A nanobody against ATP synthase subunit F

The binder covers a surface of strand, helix and loop on ATP synthase subunit F from an Oscillospiraceae bacterium, where hydrophobic side chains lie beside charged ones. Every structure and binding outcome here is computed, not measured.

Target: MKIKLLTSRTDASIGLRLAGVETVLVRTADQAVKAIEELRSQQDTGLLLITAEMENWCAEQLAAIRKNGRPLVTSVPDSKNGFNQSDTISDYIKNAIGIQID

Starting nanobody: DVQLQASGGGSVQAGGSLRLSCVASQNISDFLAMGWYRQVPGSQRERVALIFNDLTIYAGSVEGRFTISRDNAKNSIYLQMNNLKPEDSAVYYCRANGDRPYWGQGTQVTVSS

Predicted starting complex, target first:
């Protein structure tokens, strides 16, 4: 089972990749929908991390995943300075993952 | 079914060290996460340390003193416990998150002043 990030933000992708999270970077809603369907078909995702824009781009796909309960889905909220500070992003995501796993 | 076997507990004086081990019956790369929890009688189990991918999380009361590690070749995780305090006395449980949470039987750690 793996932890994966789906995001439209380059800074989130870099920050999470430095923390050892497999990241998928997308630039359009169509790419995001295709990416989430590929993640589902692989069936190796235990925890899916998303940034805020994915809630809009993949609303139907995320609703189905949350209803099914697998993978677990956790939003990574925006910070005041965005994702410019990888250390801050890493600490936040560690705390969110700890809460979700418990 | 997943079997987790925890060991390495014992009695030690304050300031001492112990190393706990947990061996899983399957490849630990199949789990989302593994970790250590502890429980004193009459209290809820509390999270001590987690490891998932290359990330580690510690309870604030143990940060800087405890280190969780993983050895995929031995299907094992470890908890190195340094500078032990009487407050660290508890039964320590290994946990793995797979399709559901799995628990080991626990190993007693007793720290005397």
């Amino acid at each position: 089972m793996k932890i994966k990030l789906l995001t439209s933000r380059t800074d989130a992708s870099i920050g999470l990749r430095l923390a050892g999270v497999e990241t998928v970077l997308v630039r359009t809603a169509d790419q995001a929908v295709k990416a989430i369907e590929e993640l589902r078909s692989q069936q190796d995702t235990g925890l899916l991390l998303i940034t805020a824009e994915m809630e809009n781009w993949c609303a139907e796909q995320l609703a189905a995943i949350r209803k099914n309960g697998r993978p677990l889905v956790t939003s990574v909220p925006d910070s005041k300075n965005g994702f410019n500070q990888s250390d801050t992003i890493s600490d936040y995501i560690k705390n969110a993952i700890g809460i979700q796993i418990d | 079914d997943v079997q987790l076997q925890a060991s390495g507990g014992g009695s030690v004086q304050a300031g001492g060290s112990l190393r706990l081990s947990c061996v899983a019956s399957q490849n630990i790369s199949d789990f989302l996460a593994m970790g250590w929890y502890r429980q004193v009688p009459g209290s809820q189990r509390e999270r001590v340390a987690l490891i998932f991918n290359d990330l580690t999380i510690y309870a604030g009361s143990v940060e800087g003193r405890f280190t969780i590690s993983r050895d995929n070749a031995k299907n094992s995780i470890y908890l190195q416990m340094n500078n032990l305090k009487p407050e660290d006395s508890a039964v320590y449980y290994c946990r793995a998150n797979g399709d559901r949470p799995y628990w080991g039987q626990g190993t007693q750690v007793t720290v005397s002043s």

Numbering runs sequentially along each chain. Each mutant is compared with the parent, the best design so far.

Problem: Is isoleucine in place of the binder's CDR1 residue Phe31 worth having?

Solution: Not for binding; no shift is expected. Phenylalanine only grazes target Met1 and isoleucine finds no steady partner, so the parent stays.

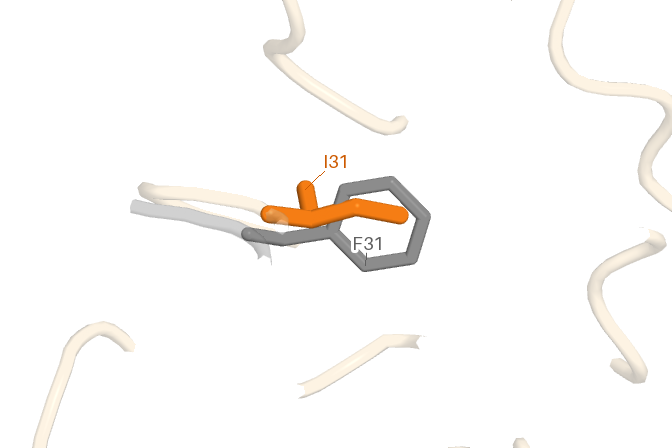
Isoleucine in place of Phe31, with the old side chain gray, the new orange and no target residue (blue elsewhere) near enough to draw. Throughout, dashed lines are the polar contacts of just the one model drawn; a bond that most other predictions lack is treated as absent in the text.

Problem: How does glutamate in place of Asp30, also in CDR1, affect predicted binding?

Solution: Neutral. Aspartate only brushes target Met1, and the mutant's pose is too uncertain to interpret. The parent stays.

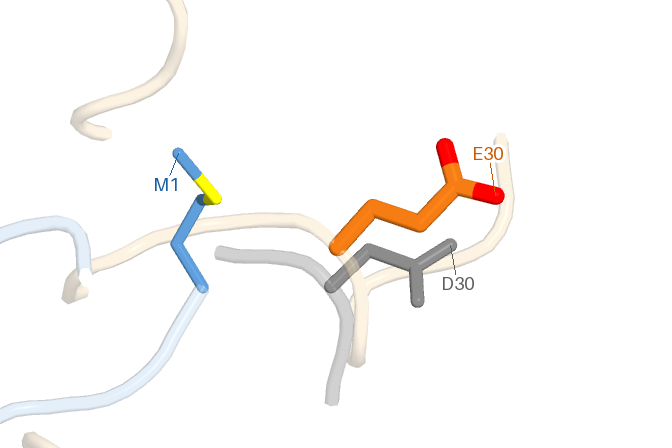
Glutamate in place of Asp30, with target Met1.

Problem: Does aspartate in place of the binder's CDR3 residue Gly98 hold the target more firmly?

Solution: Yes, more firmly, by prediction. Glycine has no steady contact, whereas aspartate forms a salt bridge with target Arg70, the likely source of the gain. This mutant becomes the parent.

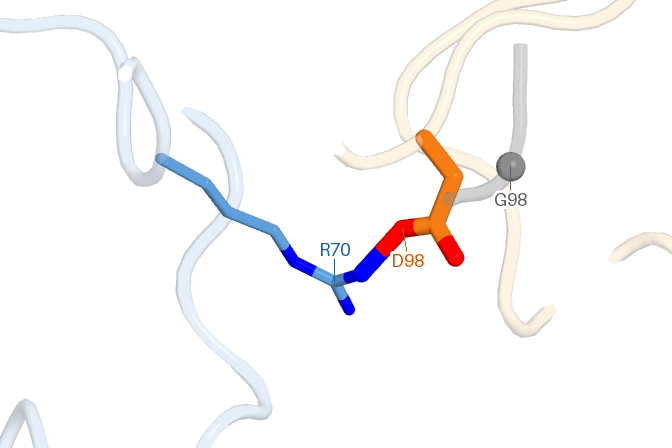
Aspartate in place of Gly98, with target Arg70.

Problem: What affinity change is expected from valine in place of Leu50 in CDR2?

Solution: A decrease. Leucine rests against target Ile101, and the shorter valine may not reach it, though the mutant's pose is unreliable. We keep leucine.

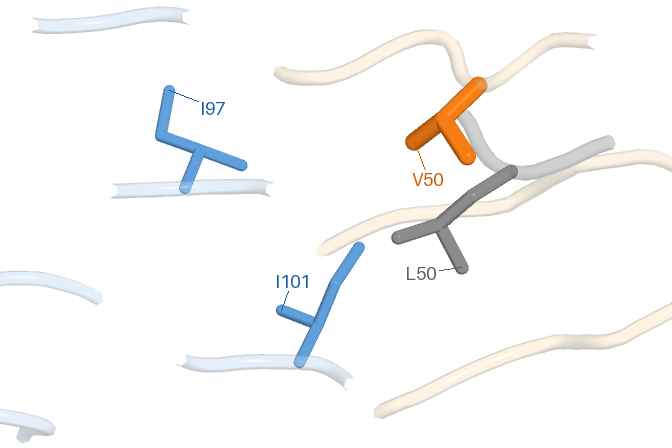
Valine in place of Leu50, with target Ile97 and Ile101.

Problem: Do isoleucine in place of Leu32 (CDR1), valine in place of Leu55 and leucine in place of Ile57 (both CDR2) weaken the interaction?

Solution: No, it is predicted to be essentially unaffected. Residue 32 trades target Leu72 for Ile3 and Leu47, residue 55 trades Ile3 for Gly20 and Lys94, and residue 57 loses Ile97. Packing seems merely redistributed, and the parent stays.

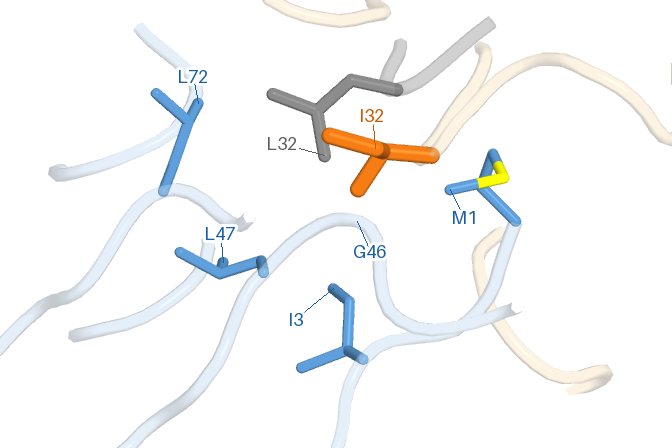
Isoleucine in place of Leu32, with target Ile3, Gly46, Leu47 and Leu72.

Problem: Is serine in place of Asn53 in CDR2 worthwhile?

Solution: Probably, yes; a gain in binding is predicted. Asparagine skims target Met1 and Ile3, while serine hydrogen-bonds to the Met1 backbone, perhaps because it fits closer. Serine is carried forward.

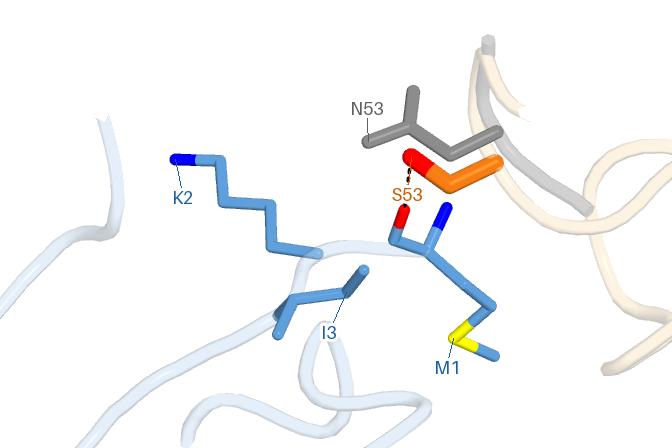
Serine in place of Asn53, with target Met1, Lys2 and Ile3.

Problem: What is the predicted effect of isoleucine in place of both Phe31 and Leu32, with arginine in place of Asn97 in CDR3?

Solution: Positive. The CDR1 positions keep their contacts. Arginine retains asparagine's packing on target Ile101 and reaches the Gly69 backbone with a hydrogen bond, although binder Arg95 loses its salt bridge to target Asp102. The new bond may help, but no mutant isolates it. All three changes enter the parent.

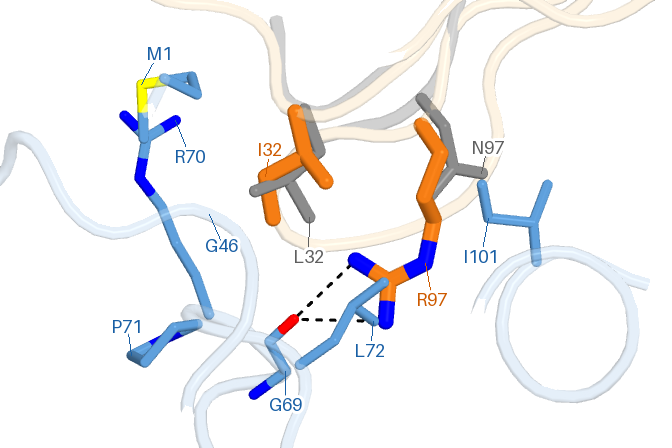
Isoleucine in place of Leu32 and arginine in place of Asn97, with target Gly46, Gly69, Leu72 and Ile101.

Problem: Does glutamate in place of the binder's Asp98 leave the target more firmly bound?

Solution: No, far less firmly, in the model. Both acids pair with target Arg70, so the contacts explain little. The extra length may displace CDR3, where Arg95 loses its packing on target Ile101. Aspartate stays.

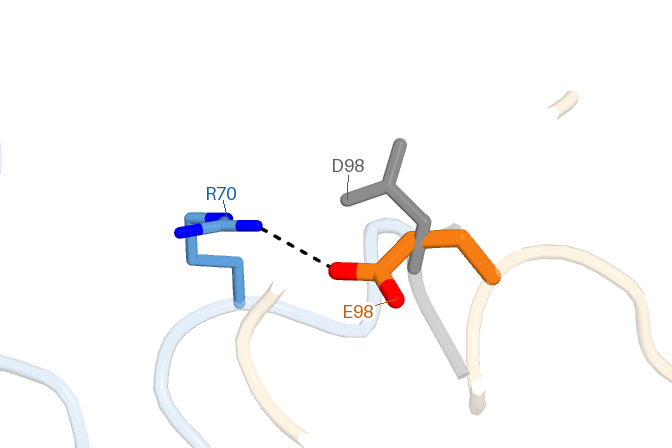
Glutamate in place of Asp98, with target Arg70 and the old binder laid onto the new pose.

Problem: How is affinity expected to respond to serine in place of Phe52 in CDR2?

Solution: With a large decrease. The ring lies against target Ile3, Gly46, Leu47 and Ile97, while serine just grazes Ala63 in a different pose. A small polar group apparently cannot anchor this hydrophobic patch. The parent stays.

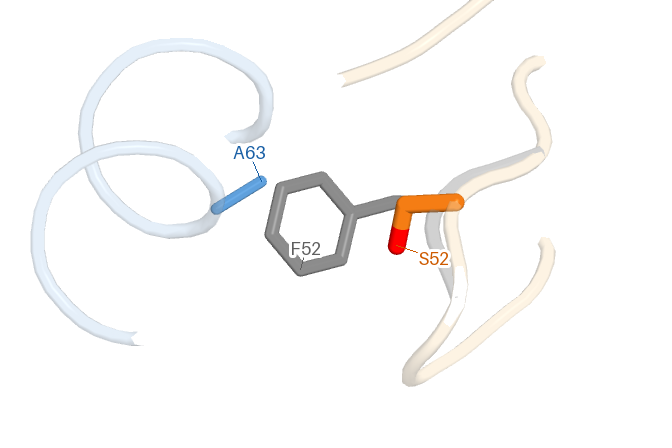
Serine in place of Phe52, with target Ala63 and the old binder laid onto the new pose.

Problem: Do leucine in place of the binder's Ile31 and glycine in place of its Ser53 weaken the interaction?

Solution: Yes, weakening is predicted. Residue 31 brushes target Met1 either way, but glycine loses serine's hydrogen bond there, and binder Leu55 leaves target Lys94. Glycine is the likelier cause, though untested alone. Neither change is kept.

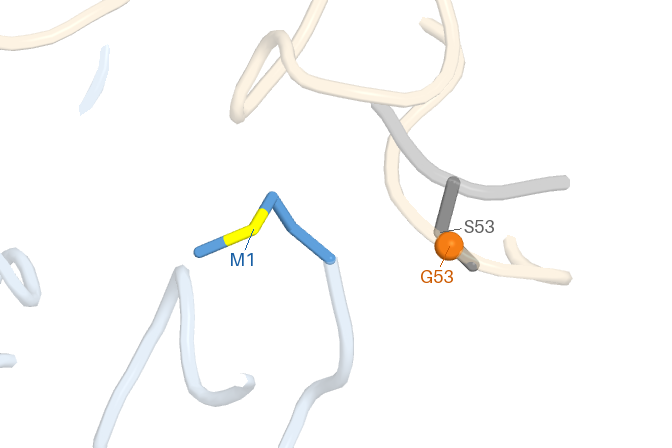
Glycine in place of Ser53, with target Met1.

Problem: Is isoleucine in place of the binder's Phe52 worth making?

Solution: Probably, yes; binding is predicted to improve. Isoleucine keeps target Ile3 and Leu47 while giving up Gly46 and Ile97. Binder Ser53 and Leu55 gain packing on Ile3, and a backbone hydrogen bond from binder Ser29 to target Met1 replaces the one from Ser53. A compact hydrophobe may let its neighbors settle closer. This is the new parent.

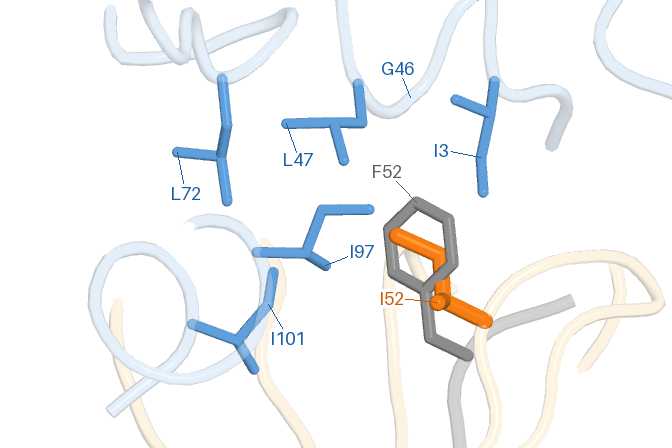
Isoleucine in place of Phe52, with target Ile3, Gly46, Leu47 and Ile97.

Problem: How does arginine in place of the binder's Leu55 affect predicted binding?

Solution: Negative, strongly so. Leucine nestles against target Ile3 and Ile89, which presumably suit a charge poorly. The pose shifts, leaving arginine paired with target Glu55 but near the like-charged Arg66. The parent stays.

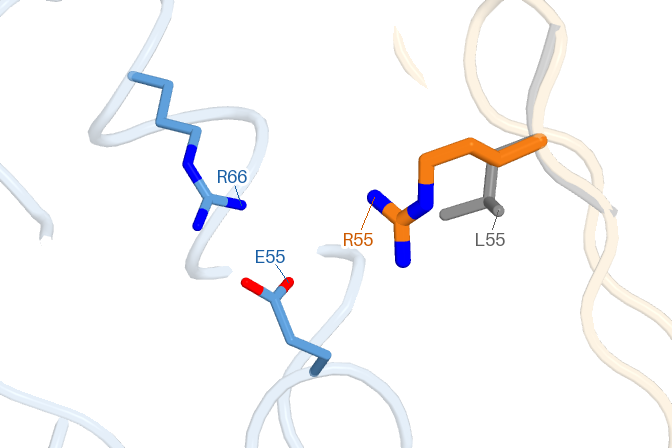
Arginine in place of Leu55, with target Glu55 and Arg66 and the old binder laid onto the new pose.

Problem: With isoleucine in place of Leu55 and alanine in place of Asp99 in CDR3, does the binder hold more firmly?

Solution: Yes, more firmly, as computed. Isoleucine preserves the packing on target Ile3 and Ile89, and alanine meets target Gly69 where aspartate had no steady partner. Binder Thr56 also gains a backbone hydrogen bond to target Lys94. The credit cannot be divided, and both changes are kept.

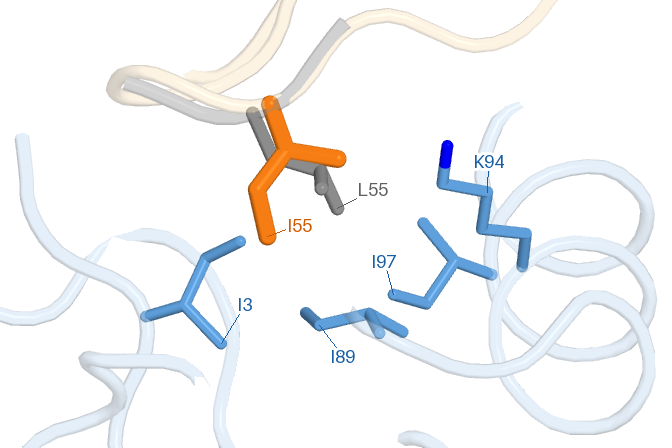
Isoleucine in place of Leu55, with target Ile3, Ile89, Lys94 and Ile97.

Problem: What affinity change is expected from arginine in place of the binder's Leu50?

Solution: A large decrease. Arginine hydrogen-bonds to the backbone of target Gly98 and Ile101, but leucine's packing on Ile101 disappears. Binder Ala33 also loses that residue, and Ile52 loses target Ile3. Polar bonds seem poor compensation, so leucine stays.

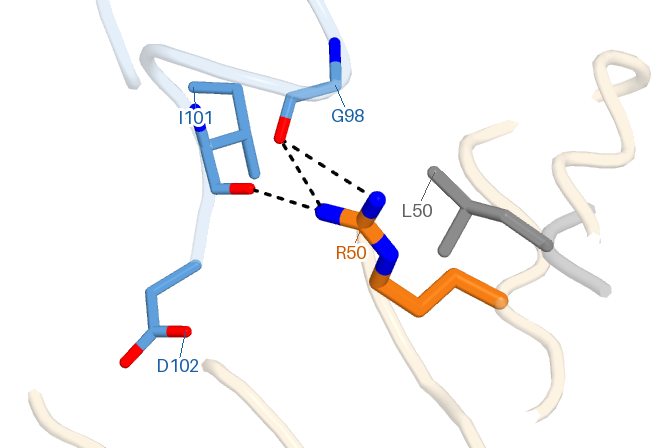
Arginine in place of Leu50, with target Gly98, Ile101 and Asp102.

Problem: Does tryptophan in place of Thr56 in CDR2 weaken the interaction?

Solution: No, the prediction is essentially unchanged. Either residue bonds to target Lys94 through its backbone, which probably explains why the larger side chain adds nothing. The parent stays.

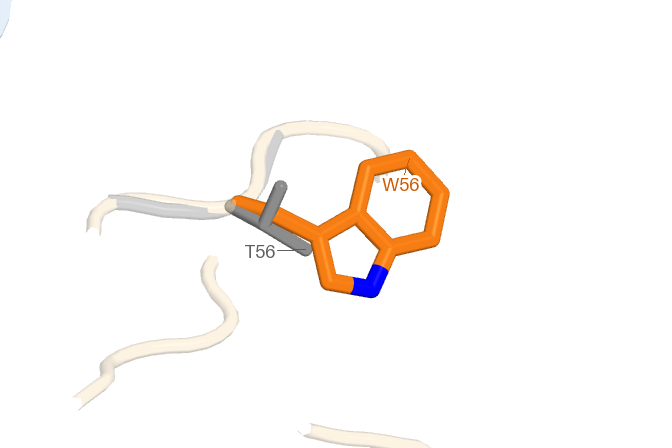
Tryptophan in place of Thr56, with no target residue near enough to draw.

Problem: Is it worth giving the binder serine in place of Thr56, proline in place of Ile57 and glutamate in place of Asp98?

Solution: Probably not; binding is predicted to fall. Residue 56 loses its bond to target Lys94, and proline keeps Lys94 but loses Ile97. Glutamate still pairs with target Arg70, yet was harmful alone earlier, so any of the three could contribute. None is kept.

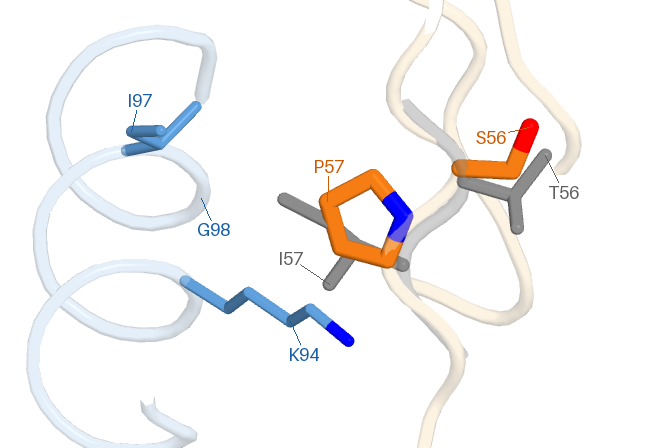
Serine in place of Thr56 and proline in place of Ile57, with target Lys94, Ile97 and Gly98.

The best design, predicted to bind far better than the start, carries Ile31, Ile32, Ile52, Ser53, Ile55, Arg97, Asp98 and Ala99.

Final nanobody: DVQLQASGGGSVQAGGSLRLSCVASQNISDIIAMGWYRQVPGSQRERVALIISDITIYAGSVEGRFTISRDNAKNSIYLQMNNLKPEDSAVYYCRARDARPYWGQGTQVTVSS

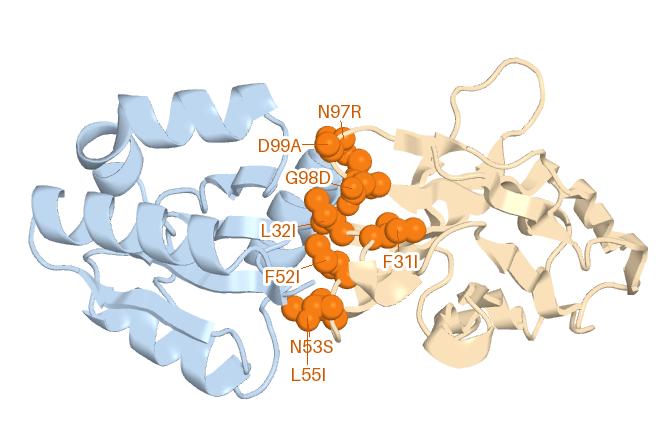
The final complex, with the target pale blue, the binder pale orange and side chains that differ from the start as orange spheres.

What does this target want? The predictions favor aliphatic side chains across CDR2: Leu50 on target Ile101, Ile52 on Ile3 and Leu47, Ile55 on Ile3 and Ile89, and Ile57 on Lys94 and Ile97, with a small serine at binder position 53. In CDR3 they favor Asp98 opposite target Arg70 and, less certainly, Arg97 and Ala99. The framework's Tyr37 and Arg47, never varied, engage target Asp102 in both the starting and final models.

They argue against arginine at binder positions 50 or 55, valine at 50, serine at 52 and glutamate at 98. A salt bridge or extra hydrogen bonds appear to help little if the surrounding hydrophobic packing is lost.